The target is the hydrogenase expression/formation protein HypC from Methanosarcinaceae.

Target sequence: MCIAIPGKISKIIDENKAEVDFGGVFRDVNLDLLGGASEINVGDHVLVHVGYAISVITEEEARLTAEAFEELLAANEEFDREIEDLKTESREVGA

Starting nanobody, numbered sequentially along the chain: QVQLQESGGGLVQPGGSLRLSCAASGTSSDSFLMGWYRQAPGKERELVASIFGEDIAAYAESVEGRFTISRDNVKNTLYLQMNSLKPEDTAMYYCRDFGSHSWGQGTQVTVSS

The two are predicted to dock like this:
């Protein structure tokens, strides 16, 4: 399963491509699934899935979606930390 | 305001499966984003899966490949299919509607031999 990431249109490159700001990381994004650039403006928020903008969203929707992704990232960091602690604990016991 | 009711929890052995449901009622909603959280004893509540619309899902690494979130907008019901359950999955599970900031009361999942 792939994730959808909210971003903000920073520049319209051509009919089928825009530059999208993902919190300071800029990537080119395909607009074909939205029907091209005619339905968007610089400053609009979009959901991006596998390099394609799939939906124009409101600023509130973008914030809530980003919040959900940050919460998933926090869960992933805690999981990674637990795994690393187990590795350290095992190494120390074995010594 | 949206009201959420979870069900489907229970006691299951490691490796087993459960399917959680979250029925939404109240104000008709264009909920665009929903999720499942869990809270184990002594831990903070954590998001384990979210879904945008009906088909764009994201998962915590601890559950990816084992859990599947889905929803049925006709029935206004959110689902979590949990397979290959582990003792570490033991927790109270809650659904959330992000747009309305609504939570359910939770359903307990216990994975124990």
């Amino acid at each position: 399963m792939c994730i959808a990431i909210p971003g903000k249109i920073s520049k319209i490159i051509d009919e089928n491509k825009a530059e999208v700001d993902f919190g300071g990381v800029f990537r080119d994004v395909n607009l074909d699934l939205l029907g091209g650039a005619s339905e968007i403006n610089v400053g609009d928020h979009v959901l991006v899935h596998v390099g394609y903008a799939i939906s124009v969203i409101t600023e509130e929707e973008a914030r809530l979606t980003a919040e959900a992704f940050e919460e998933l990232l926090a869960a992933n960091e805690e999981f990674d930390r637990e795994i690393e602690d187990l590795k350290t604990e095992s190494r120390e016991v074995g010594a | 305001q949206v009201q959420l009711q979870e069900s489907g929890g229970g006691l299951v052995q490691p490796g087993g499966s459960l399917r959680l449901s979250c029925a939404a009622s109240g104000t008709s909603s264009d909920s665009f984003l929903m999720g499942w959280y869990r809270q184990a004893p002594g831990k903070e509540r954590e998001l384990v899966a979210s879904i945008f619309g009906e088909d764009i899902a994201a998962y915590a690494e601890s559950v990816e490949g084992r859990f599947t979130i889905s929803r049925d907008n006709v029935k206004n019901t959110l689902y979590l299919q949990m397979n290959s359950l582990k003792p570490e999955d033991t927790a109270m599970y809650y659904c959330r509607d992000f747009g309305s900031h609504s939570w359910g009361q939770g359903t307990q999942v216990t994975v124990s031999s």

All structures and binding outcomes here come from computation rather than experiment.

## Trial 1: E54G/A58V

With E54G/A58V, the predicted association with the target deteriorates. In the binder's CDR2, E54 has no stable partner and A58 only grazes target I3 and L72. The variant cannot be placed reliably, and these sparse contacts do not explain the loss. The starting design remains the template, the best design so far.

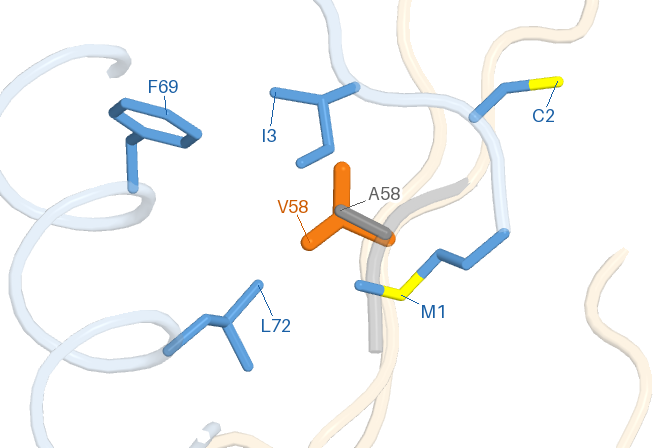
A58V near target I3, F69 and L72, with the old side chain gray, the new one orange and target residues blue. Only one of the repeated predictions is pictured each time, with dashes for its possible hydrogen bonds; the text goes by what most predictions agree on, which may be fewer bonds.

## Trial 2: R96N/F98Y

Should R96N/F98Y be adopted, the target is expected to be held far more weakly. In CDR3, R96 forms salt bridges with target E67 and E71, while F98 rests on target A68. Neutral asparagine cannot pair with those charges, a plausible cause, although the tyrosine may contribute. No dependable binding mode emerges, and the template stays.

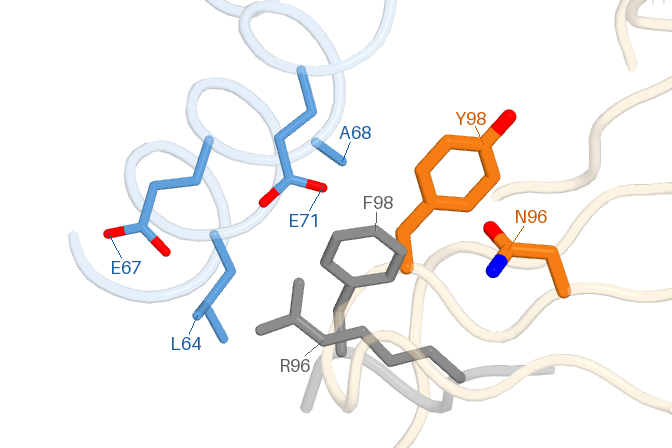
R96N/F98Y with target L64, E67, A68 and E71.

## Trial 3: S50I/I56L

The binder bearing S50I/I56L is predicted to stick better than the template. In CDR2, S50 merely brushes target L72, whereas I50 lies against both A68 and L72, a nonpolar helical surface that should suit isoleucine. L56 keeps target A4 and trades I54 for C2.

Binder F52 also gains target A4 and F69, binder F32 exchanges target L64 for I57, and binder L33 loses target T65. The credit cannot be divided, and both edits enter the template.

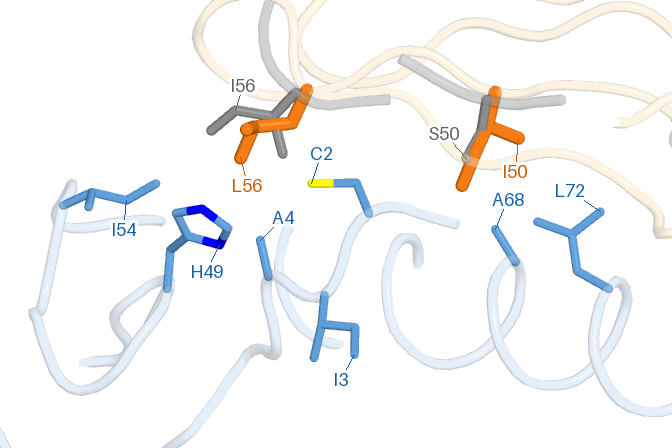
S50I/I56L with target C2, A4, I54, A68 and L72.

## Trial 4: F98L/G99D

For binding to the target, F98L/G99D is predicted to be very harmful. These CDR3 edits replace the ring on target A68 and a glycine that skims target L64. Aspartate may constrain the loop or bring charge too near an acidic helix, but without a trustworthy model of the complex the cause is uncertain. Neither edit is kept.

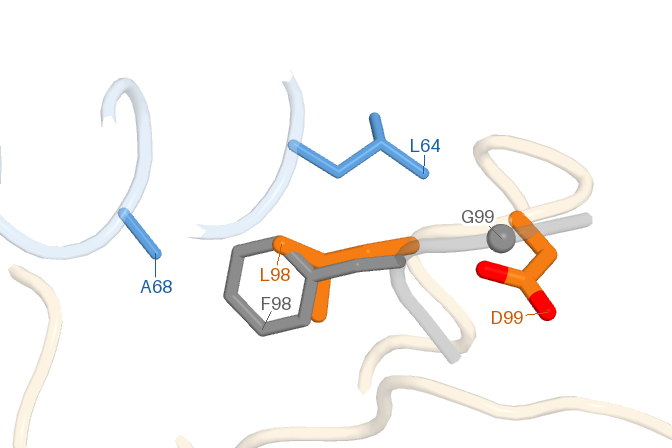
F98L/G99D beside target L64 and A68.

## Trial 5: F32L/F98Q

With F32L/F98Q, the binder is expected to bind much less avidly. F32, in CDR1, lies against target L47, I57 and E61, and F98 against target A68. Removing both rings may cost nonpolar contact, though the variant's placement is too doubtful to show which loss matters. The template is unchanged.

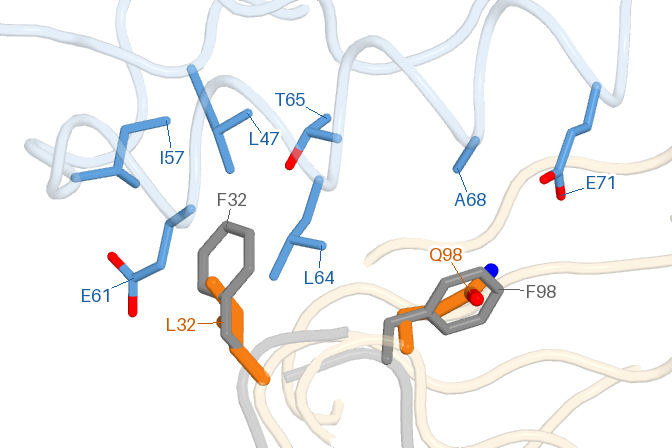
F32L/F98Q with target L47, I57, E61 and A68.

## Trial 6: A57N/A58D

With A57N/A58D, the modelled association improves. Position 57 in CDR2 stays peripheral, moving from faint contact with target M1 and C2 to faint contact with I3. A58 meets target F69, and the longer D58 reaches L72 as well. Broader contact may help, but it does not explain why a charged residue suits such nonpolar neighbors. Both edits join the template.

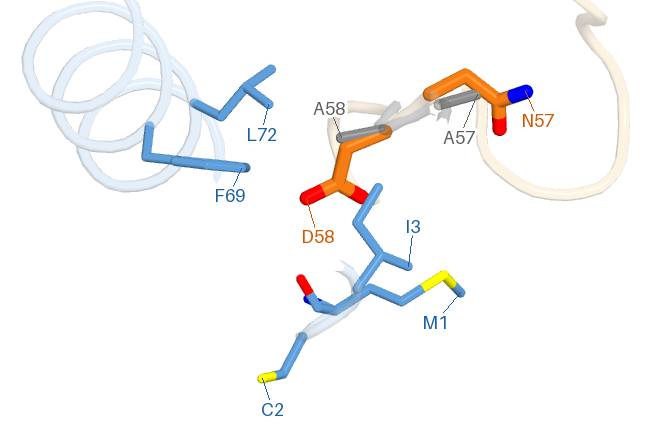
A57N/A58D near target M1, C2, I3, F69 and L72.

## Trial 7: I50G/F52L

Should I50G/F52L be adopted, the predicted hold on the target becomes far weaker. I50 covers target A68, F69 and L72, and its CDR2 neighbor F52 spans target A4, L47, T65 and F69. Shrinking both probably hollows out a hydrophobic core, and the variant finds no convincing position on the target. The template stays.

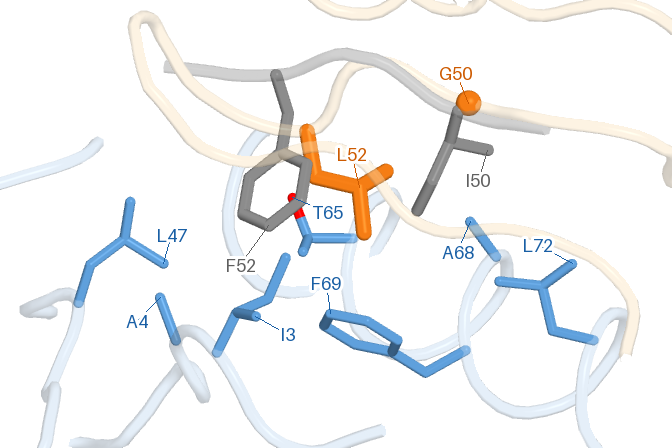
I50G/F52L laid onto the template's pose, with target A4, L47, T65, A68, F69 and L72.

## Trial 8: G53R

The binder bearing G53R sticks better than the template in the prediction. G53, in CDR2, has no lasting contact, but arginine forms a salt bridge with target E61. Nearby, binder E54 now meets target I54 and hydrogen-bonds to S55, and binder L56 reaches target H49.

Binder F32 loses target I57 and binder L33 loses target L64, but the new charge pair and strand contacts apparently outweigh this. G53R is carried forward.

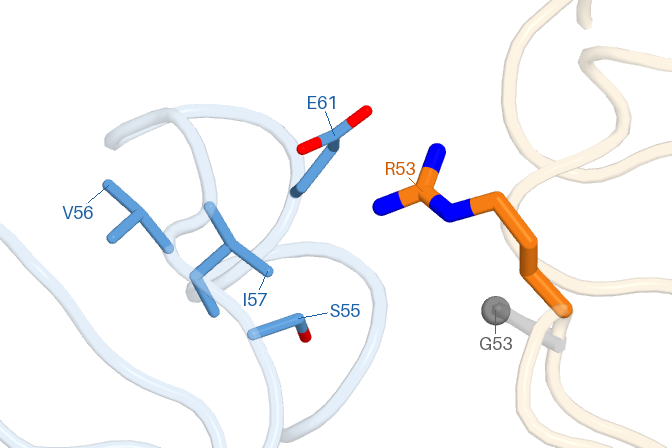
G53R with target S55, I57 and E61.

## Trial 9: F32W/I50D

For predicted binding, F32W/I50D is severely harmful. F32 leans on target E61, and I50 on target F69 and L72. Burying a carboxylate in place of isoleucine is likely to be costly, and tryptophan may crowd its site. With no reliable complex, the two effects cannot be separated, and both edits are dropped.

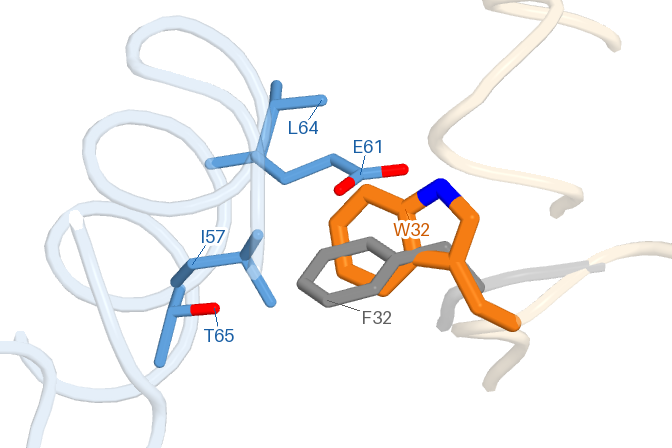
F32W laid onto the template's pose, with target I57, E61, L64 and T65.

## Trial 10: I50S/D58A

With I50S/D58A, which restores two starting residues, the binder is expected to bind far less avidly. I50 and D58 both press against target F69 and L72, and D58 also against I3. Their smaller replacements only graze L72, and binder F52 loses target A4, T65 and F69.

New contacts from binder L33, R53 and R96 to target L64, S55 and E67, respectively, do not compensate. Positions 50 and 58 together seem to support the CDR2 core, and the template keeps I50 and D58.

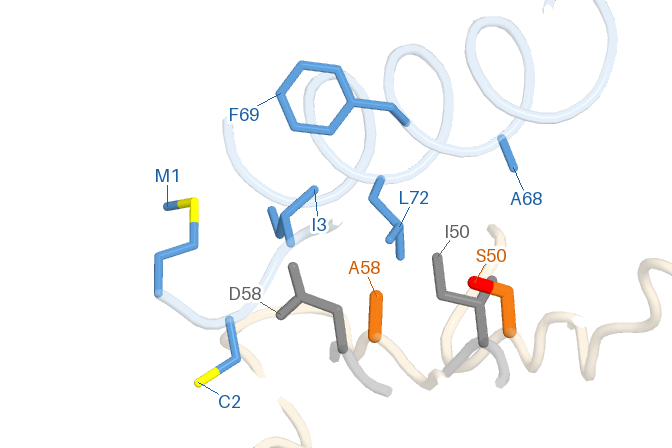
I50S/D58A with target I3, A68, F69 and L72.

## Trial 11: E54F

With E54F, the computed association deteriorates. Phenylalanine still touches target I54 but cannot make the glutamate's hydrogen bond to target S55. Binder F52 also loses target L47, and binder L56 loses target I3 and I54. The ring may thus both remove a polar link and unsettle its neighbors. The template retains E54.

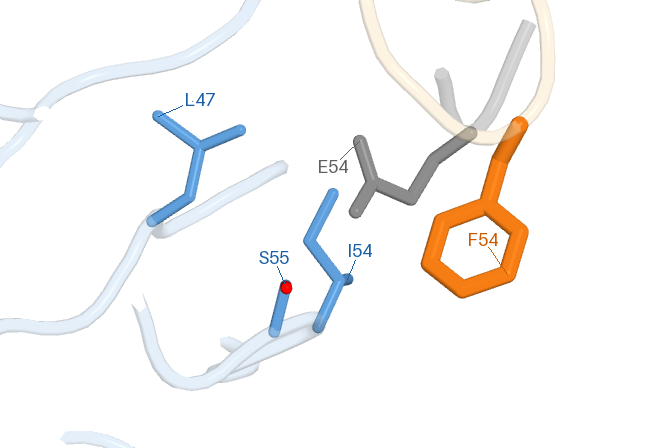
E54F beside target L47, I54 and S55.

## Trial 12: F98I

Should F98I be adopted, the target is expected to be held about equally tightly. Isoleucine gives up the ring's contact with target A68 and only brushes L64. That contact therefore looks dispensable, which suggests that the earlier losses involving position 98 may owe much to the accompanying edits. With no clear gain, F98 stays.

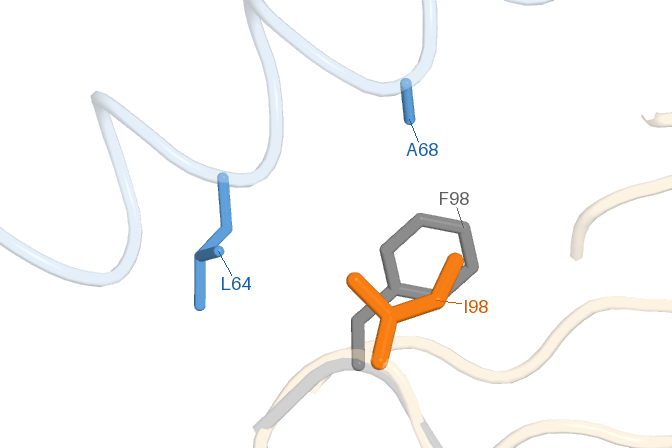
F98I near target L64 and A68.

## Trial 13: F32M

The binder bearing F32M is predicted to stick far worse than the template. F32 rests against target E61, whereas methionine finds no steady partner and the binder sits differently on the target. The rigid ring may help set the binder's orientation in a way that a flexible chain cannot. The edit is discarded.

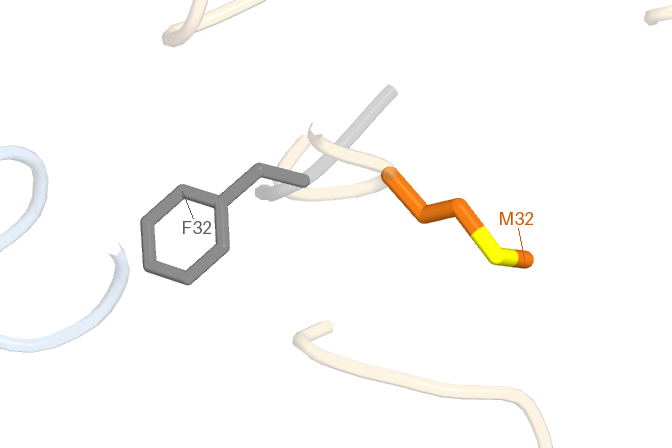
F32M, with the old binder laid onto the new pose and no target residue close enough to draw.

## Trial 14: N57A

For binding to the target, N57A is predicted to be essentially inconsequential. Either side chain only skims target I3. Binder F32 regains target I57 and binder D58 forms a hydrogen bond to the backbone of target I3, without a clear net benefit. This points to A58D as the likelier source of the gain in trial 6. The template keeps N57.

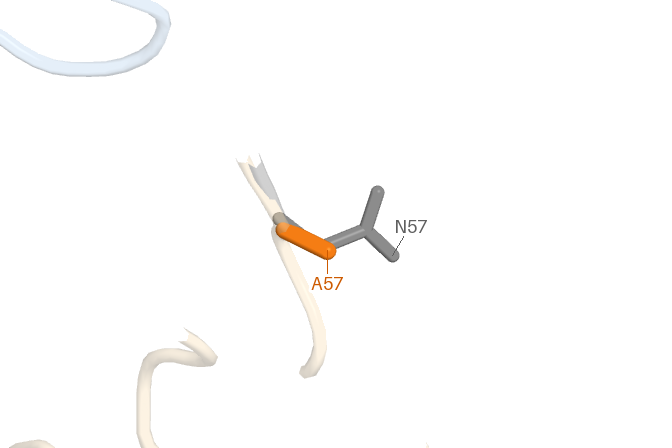
N57A, with no target residue close enough to draw.

## Trial 15: I50W

With I50W, the binder is expected to bind much less avidly. Isoleucine contacts target F69 and L72, while tryptophan shifts to A68 and F69. Binder F52, E54 and L56 lose target F69, I54 and I3, respectively, although binder F32 gains target L47 and I57, and L56 gains C2. The large ring seems to displace its CDR2 neighbors, so size probably matters here as well as hydrophobicity. I50 remains.

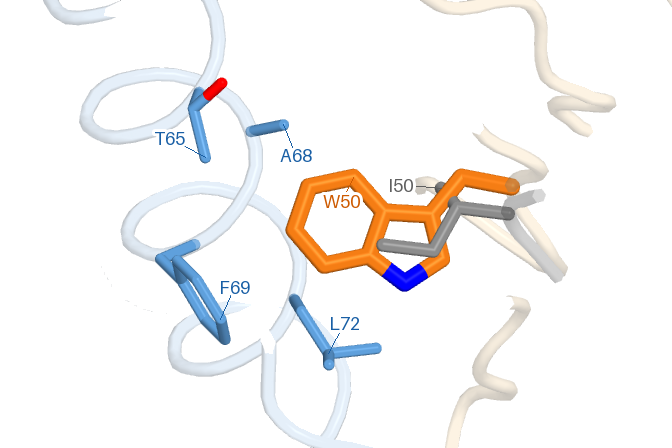
I50W with target T65, A68, F69 and L72.

## Trial 16: F32S

With F32S, the predicted association deteriorates. Serine loses the contact with target E61 and makes no steady new one, and the binder again changes orientation. This supports a positioning role for the ring, although the contacts do not explain why serine costs less than methionine. The template is unchanged.

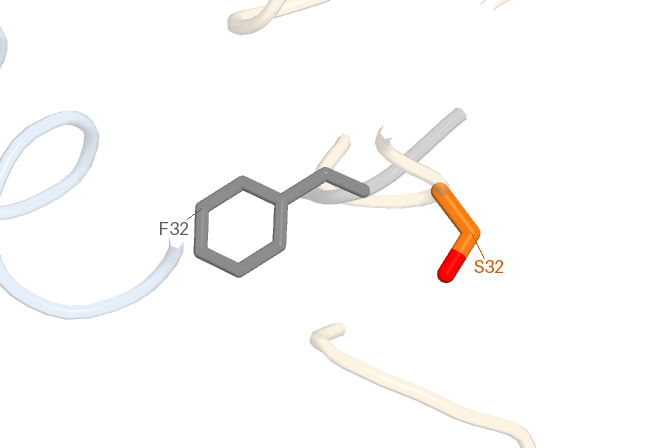
F32S, with the old binder laid onto the new pose and no target residue near enough to draw.

## Trial 17: L33P/D58P

Should L33P/D58P be adopted, the modelled hold on the target becomes far weaker. L33, in CDR1, lightly touches target L64, T65 and A68, while D58 lies against target I3, F69 and L72. Proline restricts the backbone and removes its amide hydrogen, so either edit could distort the binding surface. No credible complex results, and neither is kept.

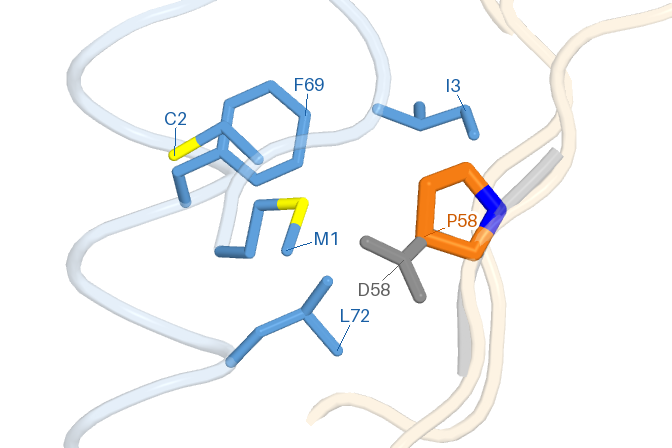
D58P laid onto the template's pose, with target I3, F69 and L72.

## The resulting design

The best design overall is the template from trial 8, carrying S50I/G53R/I56L/A57N/A58D. It is predicted to bind far better than the starting nanobody, with a confidently modelled interface.

Final sequence: QVQLQESGGGLVQPGGSLRLSCAASGTSSDSFLMGWYRQAPGKERELVAIIFREDLNDYAESVEGRFTISRDNVKNTLYLQMNSLKPEDTAMYYCRDFGSHSWGQGTQVTVSS

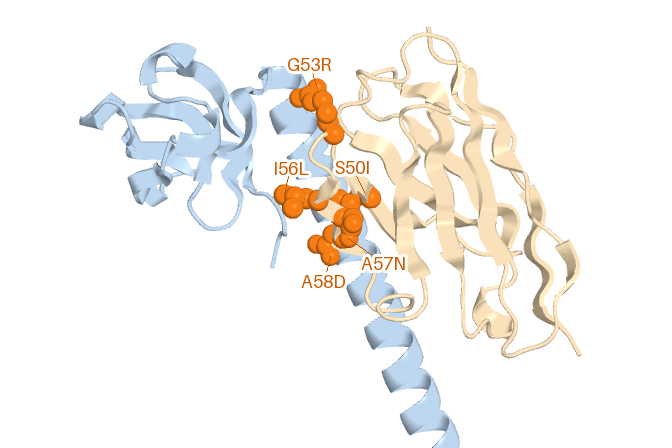
The whole final complex, with the target pale blue, the binder pale orange and side chains that differ from the start as orange spheres.

## What the target wants from a binder

The predictions favor a closely fitted CDR2 over the target's nonpolar patch. Binder I50 supplies a medium-sized hydrophobic side chain for target F69 and L72, F52 bridges target A4, L47, T65 and F69, and D58 reaches target I3, F69 and L72. Binder L56 covers target I3, H49 and I54, though its individual benefit is untested.

Around this core, the favored binder residues are a positive R53 for target E61, a hydrogen-bonding E54 for target S55 and an aromatic F32, also against target E61. Binder R96 pairs with target E71. The framework, never edited here, adds binder Y37 at target E71, K43 at E82, L47 across A68, E71 and L72, and E61 and S62 around target N76 and F79.

Binder position 57 tolerates alanine, and position 98 isoleucine. The predictions disfavor tryptophan at 50, phenylalanine at 54, and methionine or serine at 32. On the less direct evidence of paired edits, they also argue against small or charged residues at 50, losing the charge at 96, aspartate at 99 and proline at 33 or 58.